Biochemist: The target is cytochrome c oxidase assembly factor 6 homolog from Coemansia, or possibly one domain of it: MSEKTPIPSREERQQCHLARDAYLACLDKSGIDDPSKAGAACDGLRQKVFGTCPESWATYFLQLRAMQKKKERDMEQTAKRLGH

The starting minibinder is: PLSSFYDNVLKLFKKYFNPSDSFIKELASLLKKGDKEGAKKAIREFASKYGDEADDFEEILINAIDNASNSKEFEEFLEKLLQ

Predicted starting complex, target first:
């Protein structure tokens, strides 16, 4: 059994990226920083991400967005302290 | 938490590309010195061997380095791979 997982084809990556972008745009429109707090909002798009992307990539996309949103909040708090 | 993010990034790197021990040692050494730009350059050179197949993975690794607010955690996970 191979220990190496094949990289998704270009077409598979494109479909995965389209699903990712649609889901993240839905979260942005809904004002949701944390996908675990989305409830039923955007749920169909989330299911499509996990249906078109490898699970580890989908997990990475959500983790990365959460880190980026936290970084934005931290920078906002710093700016307030500096009198902006 | 941040450690689970970096663990997932390293698992993806190892799972899809199975990089050599020497490359992992080079990358860990650069990050240990705080040389983020050197580490990114090494990742881009590694990924160029695979063409556009590695573009997503290159982006994943570079984003991990750029978004590290706690680079010690990333260094520690890389060192575990060397042991």
């Amino acid at each position: 059994m191979s220990e190496k997982t094949p990289i998704p084809s270009r077409e598979e990556r494109q479909q995965c990226h389209l699903a990712r972008d649609a889901y993240l745009a839905c979260l942005d429109k809904s004002g949701i920083d944390d996908p675990s707090k989305a409830g039923a909002a955007c749920d169909g798009l989330r299911q499509k991400v996990f249906g078109t992307c490898p699970e580890s990539w989908a997990t990475y996309f959500l983790q990365l967005r959460a880190m980026q949103k936290k970084k934005e909040r931290d920078m906002e708090q710093t700016a307030k302290r500096l009198g902006h | 938490p941040l450690s689970s993010f970096y663990d997932n990034v390293l698992k993806l790197f190892k799972k899809y590309f199975n990089p050599s021990d020497s490359f992992i040692k080079e990358l860990a050494s650069l990050l240990k010195k705080g040389d983020k730009e050197g580490a990114k350059k090494a990742i881009r050179e590694f990924a160029s061997k695979y063409g556009d197949e590695a573009d997503d993975f290159e982006e994943i690794l570079i984003n991990a380095i750029d978004n590290a607010s706690n680079s010690k955690e990333f260094e520690e996970f890389l060192e575990k791979l060397l042991q």

Structural biologist: Every structure and every effect on binding here is a computed prediction, not a measurement.

Biochemist: What does F5A/F17L/D56E do to the starting design, our first template?

Structural biologist: The binder's Phe5 lies against the target's Tyr60, Gln63, Leu64 and Met67, and Phe17 against target Ile7. Asp56 contacts target Trp57, salt-bridges Arg13 and hydrogen-bonds to His17. The variant ranks worse, with no reliable placement on the target. Losing the Phe5 ring may be costly, but the replacements cannot be separated.

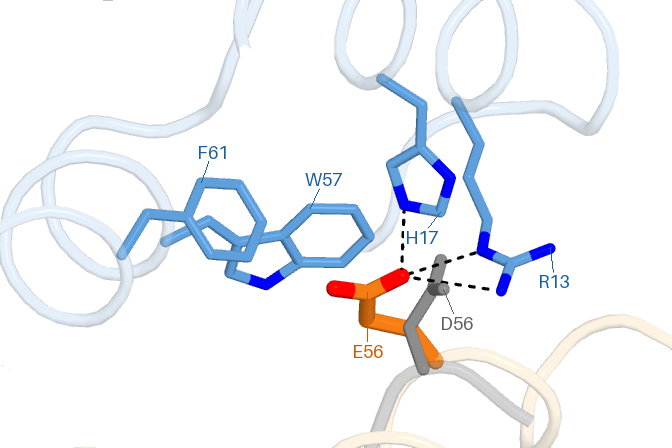
D56E beside target Arg13, His17, Trp57 and Phe61, with the old side chain gray, the new one orange and target residues blue. The close-ups each come from a single predicted structure, whose polar contacts are dashed; the text counts only contacts that most of the models share.

Biochemist: And K15Y/F17L?

Structural biologist: The binder's Lys15 and Phe17 meet the target's N-terminal loop, at Thr5 and Ile7 respectively. Predicted affinity is about the same, so the template stays. Tyr15 shifts to target Lys4 and Leu17 only grazes Ile7, while binder Leu12 picks up target Tyr60 and binder Phe57 picks up Ile7. Gains and losses may cancel.

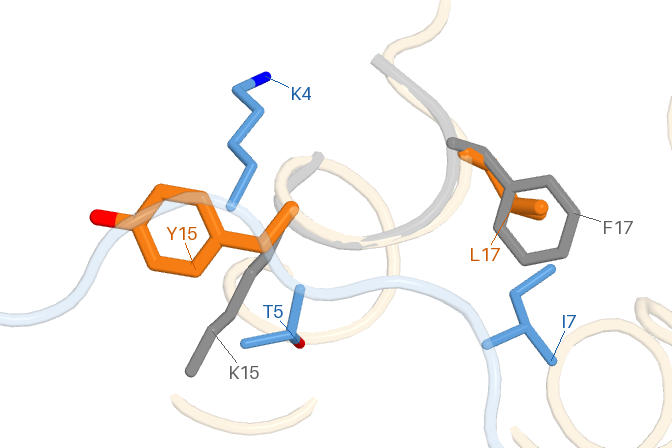
K15Y/F17L with target Lys4, Thr5 and Ile7.

Biochemist: What about L12I/N67L?

Structural biologist: Leu12, in the binder's first helix, touches target Ser56, and Asn67, in its fourth, touches target Met67. The modelled interaction gets stronger, and this becomes the template. Ile12 adds the target's Trp57 and Tyr60, Leu67 adds its Gln68, and binder Asp66 gains a backbone hydrogen bond to target Lys71. Better nonpolar packing at either position could be responsible.

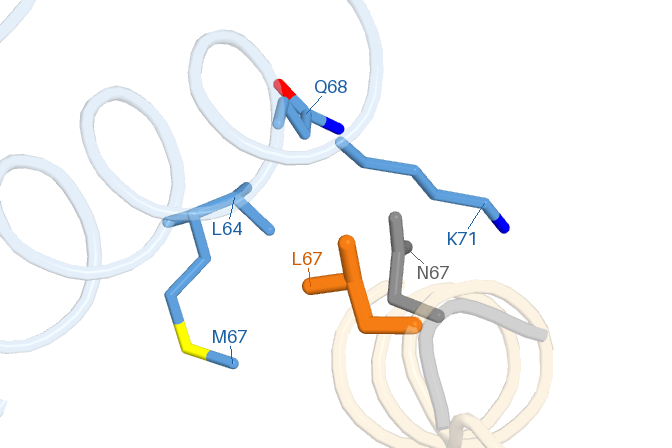
N67L with target Leu64, Met67, Gln68 and Lys71.

Biochemist: How does F5W/I12V fare?

Structural biologist: The binder's Phe5 covers the target helix from Tyr60 to Met67, and Ile12 sits on target Ser56, Trp57 and Tyr60. This is a far poorer predicted binder, with no dependable pose. Tryptophan may be too bulky or valine too short, though no contacts are available to decide.

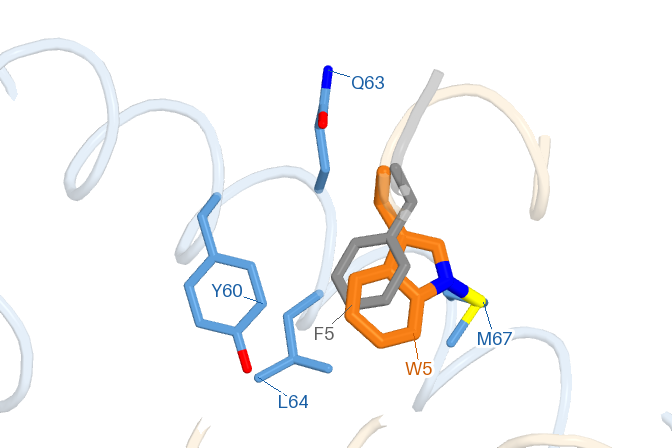
F5W with target Tyr60, Gln63, Leu64 and Met67.

Biochemist: What happens with I60M alone?

Structural biologist: The binder's Ile60, in helix four, rests on the target's Tyr60. Predicted affinity increases, and Met60 joins the template. It reaches target Trp57 as well as Tyr60, although binder Ile12 lets go of Tyr60. A longer, flexible, sulfur-containing chain probably fits these aromatic rings better than a branched one.

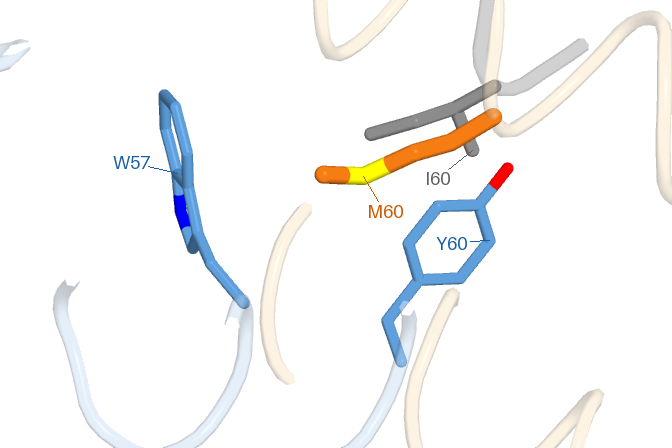
I60M with target Trp57 and Tyr60.

Biochemist: And K15E/K72E?

Structural biologist: The binder's Lys15 leans on target Thr5, while Lys72, in helix five, has no lasting target contact. The pair is predicted to boost binding and is carried forward. Glu15 still packs on Thr5 and adds hydrogen bonds to it, including one between backbones. Glu72 stays clear of the target. Pinning the loop is a plausible cause, but the more negative overall charge could also contribute.

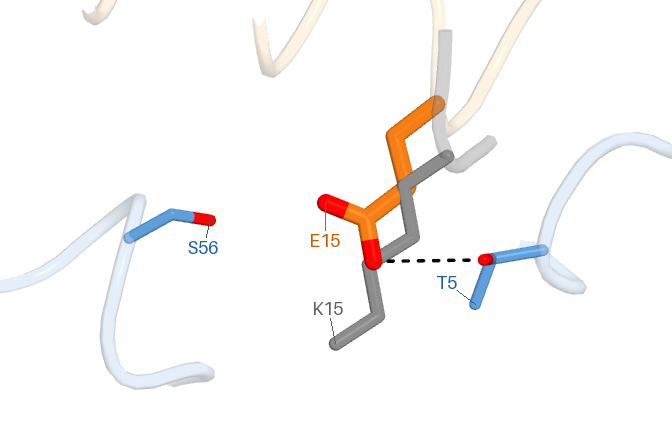
K15E with target Thr5 and Ser56.

Biochemist: What comes of P1S/F17L/N18S?

Structural biologist: The binder's Phe17 packs against target Ile7. Its loop residues Pro1 and Asn18 merely brush the target, the first at Met67 and the second at Ser2 and Lys4. The variant ranks better and becomes the template. Ser1 grazes target Met67, Leu17 grazes Lys4 and Ile7, and Ser18 grazes Lys4. Such faint contacts do not explain the gain.

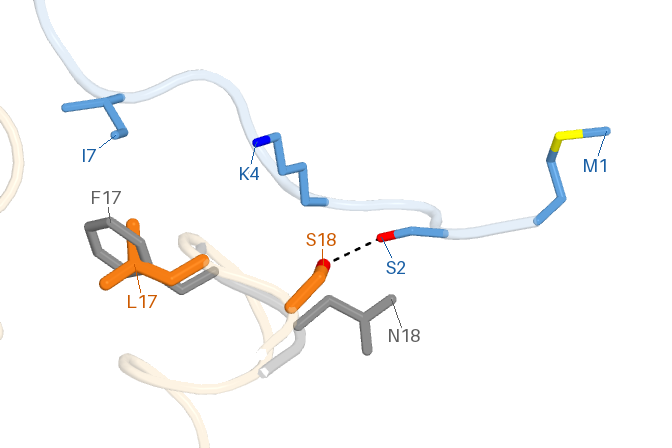
F17L/N18S with target Met1, Ser2, Lys4 and Ile7.

Biochemist: How about Y16E/D56F?

Structural biologist: The binder's Tyr16 spans target Thr5, Pro6, Ile7, Pro8 and Trp57. Asp56 now hydrogen-bonds to target His17 and touches Trp57. The modelled interaction gets much weaker. Glu16 retains Pro6 and hydrogen-bonds to Trp57, Phe56 trades His17 for target Tyr60 and Phe61, and binder Glu15 loses Thr5 entirely. A loosened target loop or the missing His17 bond could be to blame.

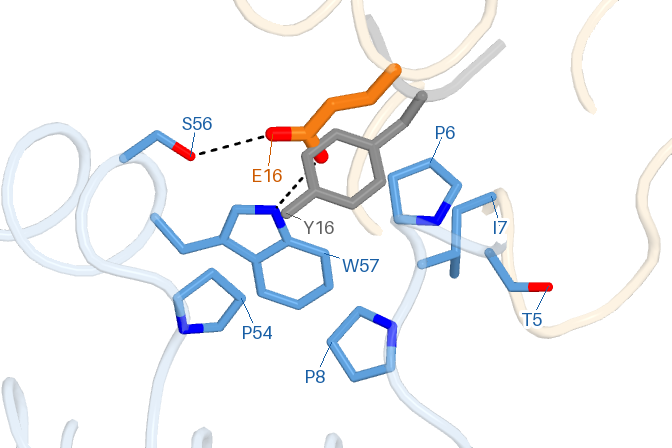
Y16E with target Thr5, Pro6, Ile7, Pro8, Pro54, Ser56 and Trp57.

Biochemist: What does reversing a charge with E15R do?

Structural biologist: The binder's Glu15 holds target Thr5 through packing and hydrogen bonds. Predicted affinity is essentially unchanged, and Glu15 stays. Arg15 keeps only the bond between backbones, which suggests that a negative charge and side-chain contacts are dispensable here.

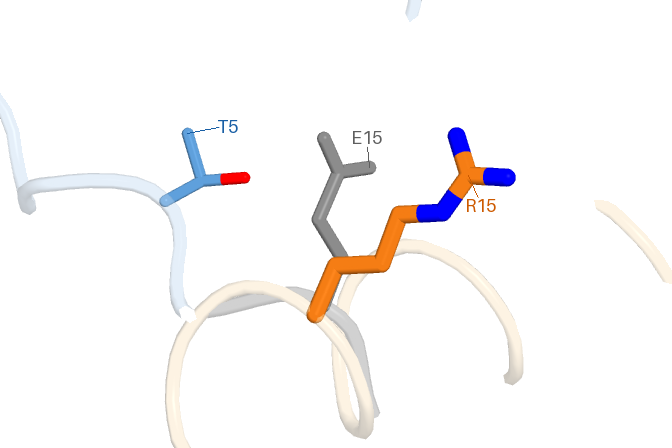
E15R with target Thr5.

Biochemist: And V9I/E53V?

Structural biologist: The binder's Val9 contacts target Tyr60, and Glu53 contacts target Ile7. The variant ranks level with the template and is not adopted. Both new residues keep those partners. The backbones of binder Phe13 and Lys14 gain hydrogen bonds to target Lys4, but binder Asn8 swaps its bond to target Gln63 for packing on Thr59, and binder Met60 leaves Trp57. These shifts may offset each other.

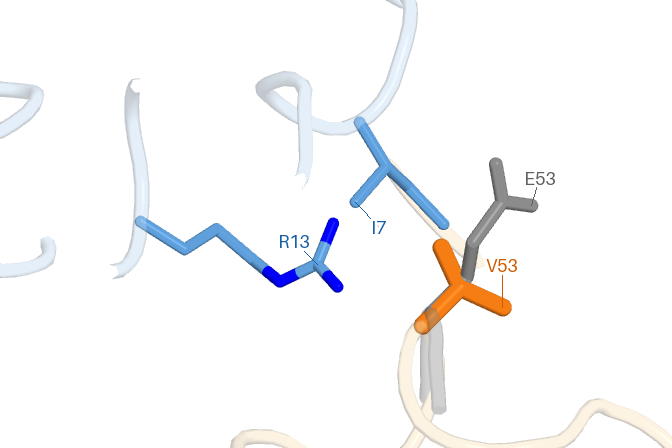
E53V with target Ile7 and Arg13.

Biochemist: Where does L2Y/E15N land?

Structural biologist: The binder's Leu2 sits on target Met67, and Glu15 grips target Thr5. The modelled interaction is about as strong as before, so the template stands. Tyr2 keeps Met67, Asn15 keeps just the backbone bond, and binder Tyr16 gains a hydrogen bond to target Trp57. Both positions appear tolerant.

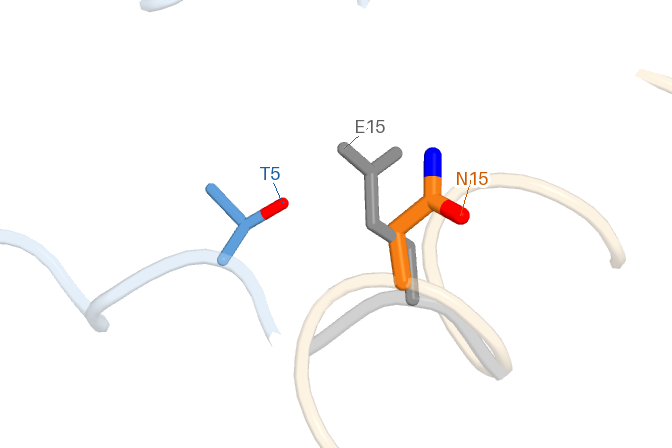
E15N with target Thr5.

Biochemist: What about L17Y/N63F?

Structural biologist: The binder's Leu17 skims target Lys4 and Ile7, while Asn63 hydrogen-bonds to target Tyr60 and touches Leu64. Predicted affinity decreases sharply. Tyr17 and binder Tyr50 settle on Ile7, and Phe63 contacts target Leu64 and Gln68 without the hydrogen bond. Binder Phe57 loses target Ile7 and Trp57, and binder Asp66 loses target Lys71. Either new ring might be disturbing its neighbors.

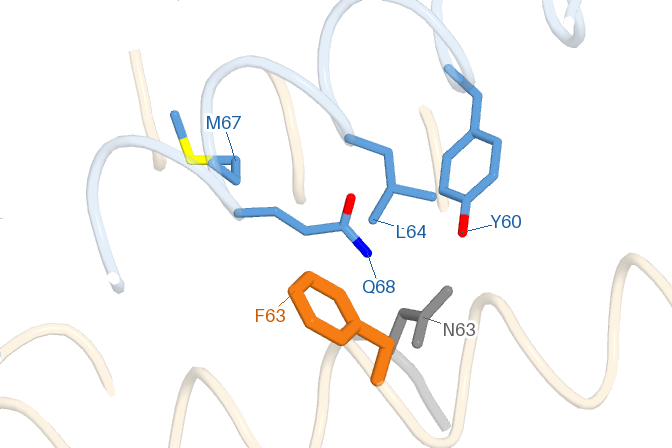
N63F with target Tyr60, Leu64, Met67 and Gln68.

Biochemist: And L67M by itself?

Structural biologist: The binder's Leu67 lies against the target's Met67 and Gln68. The ranking hardly moves, and leucine stays. The new methionine touches only target Met67, so the Gln68 contact seems to matter little.

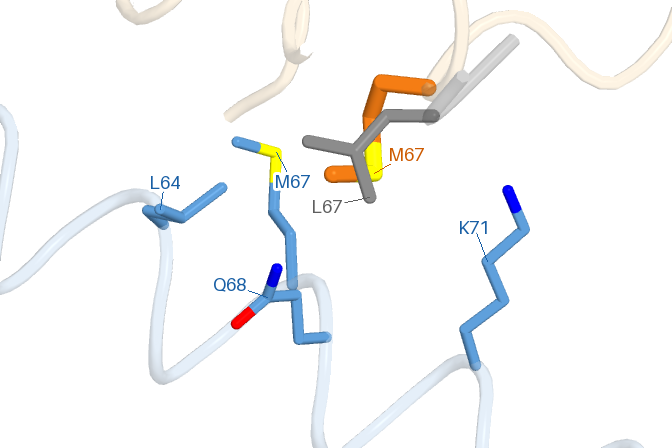
L67M with target Leu64, Met67, Gln68 and Lys71.

Biochemist: How does D52Q/M60H turn out?

Structural biologist: The binder's Asp52 forms salt bridges with target Arg10 and Arg13, and Met60 packs against target Trp57 and Tyr60. The pair is predicted to diminish binding greatly. Gln52 makes only glancing contact with Arg13, His60 keeps both aromatic partners, and binder Phe5 loses target Met67. Removing the charge that pairs with the arginines is a likely cost, as is putting a polar ring in a nonpolar site.

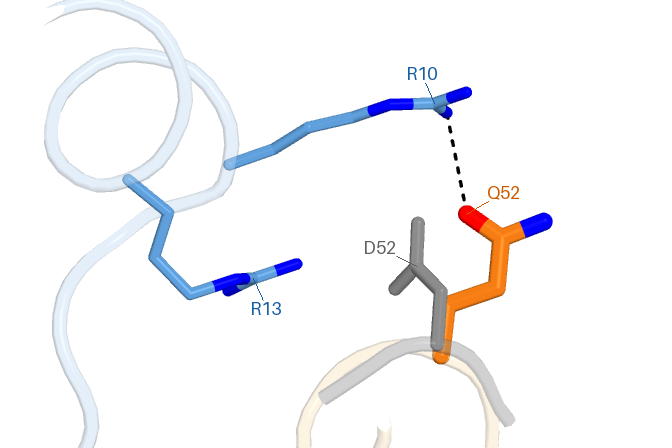
D52Q with target Arg10 and Arg13.

Biochemist: What about L17F, which restores the starting residue?

Structural biologist: The binder's Leu17 has only light contact with target Lys4 and Ile7. The variant is a poorer predicted binder. Phe17 packs on Ile7, but binder Phe57 loses target Ile7 and Trp57, as it does in the Tyr17 variant. A ring at 17 may crowd the site. This isolates a benefit of leucine in this template, although F17L gives no net gain alongside K15Y.

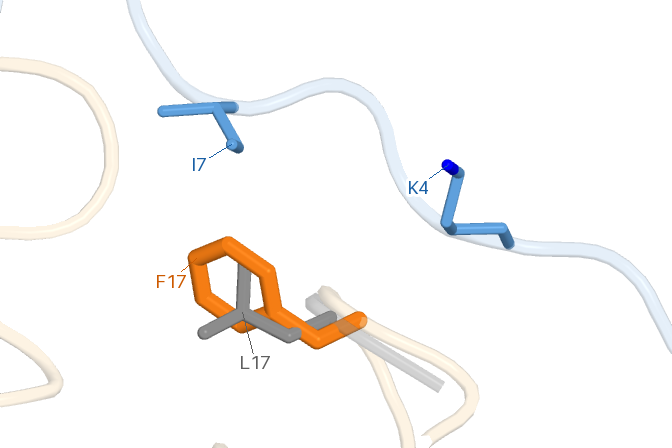
L17F with target Lys4 and Ile7.

Biochemist: And Y16Q/D52E/F57I?

Structural biologist: The binder's Tyr16 covers target Thr5 through Pro8 and Trp57, Asp52 pairs with target Arg10 and Arg13, and Phe57 contacts target Ile7 and Trp57. Predicted affinity holds roughly steady, leaving the template in place. Gln16 touches Thr5 and Ile7 and hydrogen-bonds to Trp57 and the Pro6 backbone. Glu52 preserves the salt bridges, Ile57 keeps only Ile7, and binder Glu15 loses its side-chain hold on Thr5. The new bonds may compensate, so neither ring looks indispensable.

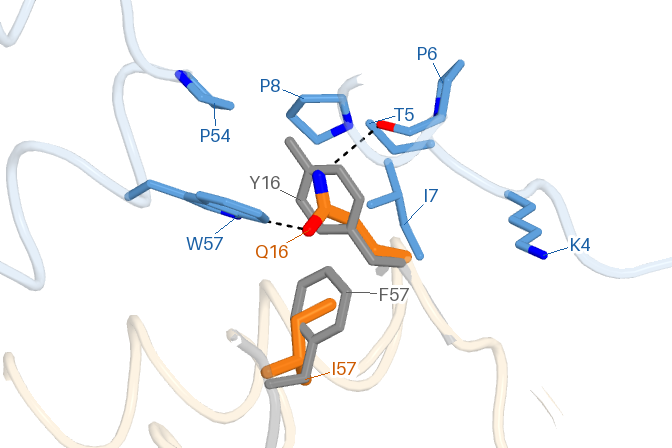
Y16Q/F57I with target Lys4, Thr5, Pro6, Ile7, Pro8, Pro54 and Trp57.

Biochemist: What does E53W/L67M do?

Structural biologist: The binder's Glu53 touches target Ile7, and Leu67 touches target Met67 and Gln68. The variant ranks far worse. Trp53 spreads over target Ile7, Pro8, Arg13 and Trp57 and hydrogen-bonds to the Pro8 backbone, while the methionine again lacks Gln68. Binder Asp52 loses its Arg13 salt bridge, and binder Glu15 its side-chain contacts with Thr5. Since L67M alone is neutral, Trp53 is the likely cause, perhaps by displacing Arg13 and the loop.

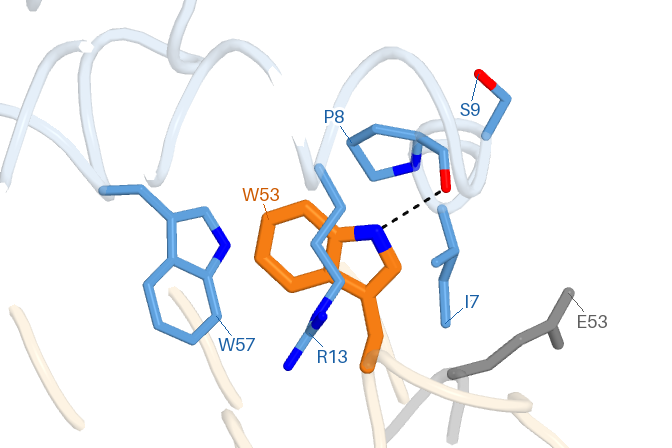
E53W with target Ile7, Pro8, Ser9, Arg13 and Trp57.

Biochemist: And L2F/E15Q/L67E?

Structural biologist: The binder's Leu2 contacts target Met67, Glu15 holds target Thr5, and Leu67 meets target Met67 and Gln68. The modelled interaction gets weaker. Phe2 and Gln15 keep their predecessors' contacts. Glu67 moves to target Leu64 and makes a salt bridge and backbone hydrogen bond with Lys71, which binder Asp66 releases. I suspect that this ion pair cannot repay the lost packing on Met67, though the replacement is not isolated.

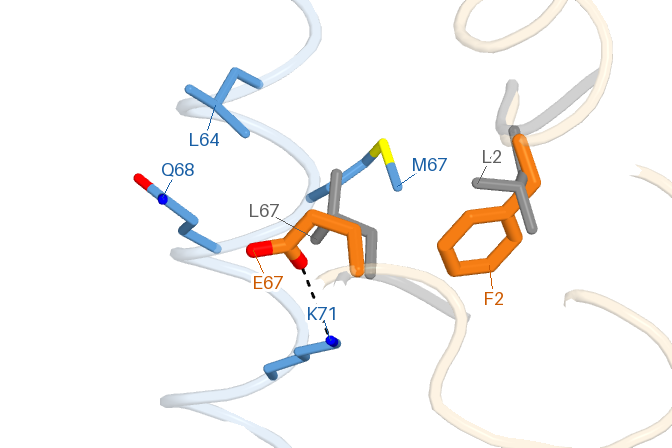
L2F/L67E with target Leu64, Met67, Gln68 and Lys71.

Biochemist: Which design comes out best overall?

Structural biologist: The template carrying P1S/L12I/K15E/F17L/N18S/I60M/N67L/K72E. It ranks far better than the start and has a confidently predicted interface. Its sequence is: SLSSFYDNVLKIFKEYLSPSDSFIKELASLLKKGDKEGAKKAIREFASKYGDEADDFEEMLINAIDLASNSEEFEEFLEKLLQ

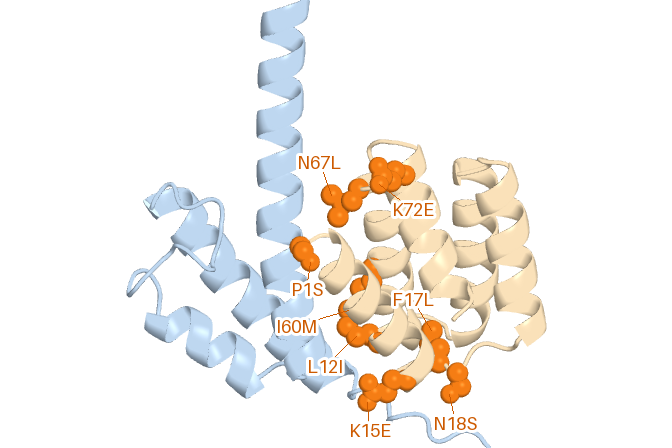
The final complex, with the target pale blue, the binder pale orange and side chains that differ from the start as orange spheres.

Biochemist: So what does this target want from a binder?

Structural biologist: The predictions favor nonpolar cover for the target helix bearing Trp57, Tyr60, Leu64 and Met67. On the binder, that means phenylalanine at 5, isoleucine at 12, methionine at 60 and leucine or methionine at 67. Support for Met60 is direct, whereas Phe5 and Ile12 are judged only in combinations.

They also favor an acid at binder position 52 facing target Arg10 and Arg13. The best design keeps binder Asn8, Asp56 and Asn63, which hydrogen-bond to target Gln63, His17 and Tyr60 respectively. Along the target's N-terminal loop, binder position 15 accepts varied polar side chains while bonding through its backbone, 16 can be tyrosine or, in one combination, glutamine, and 17 does better with leucine than with a ring.

The predictions argue against tryptophan at binder position 53 and, less certainly, against removing the charge at 52, putting histidine at 60 or acids at 16 and 67, and replacing the hydrogen-bonding residues at 56 and 63 with phenylalanine. A bulky side chain can add contacts and still lower predicted affinity, apparently by costing its neighbors theirs.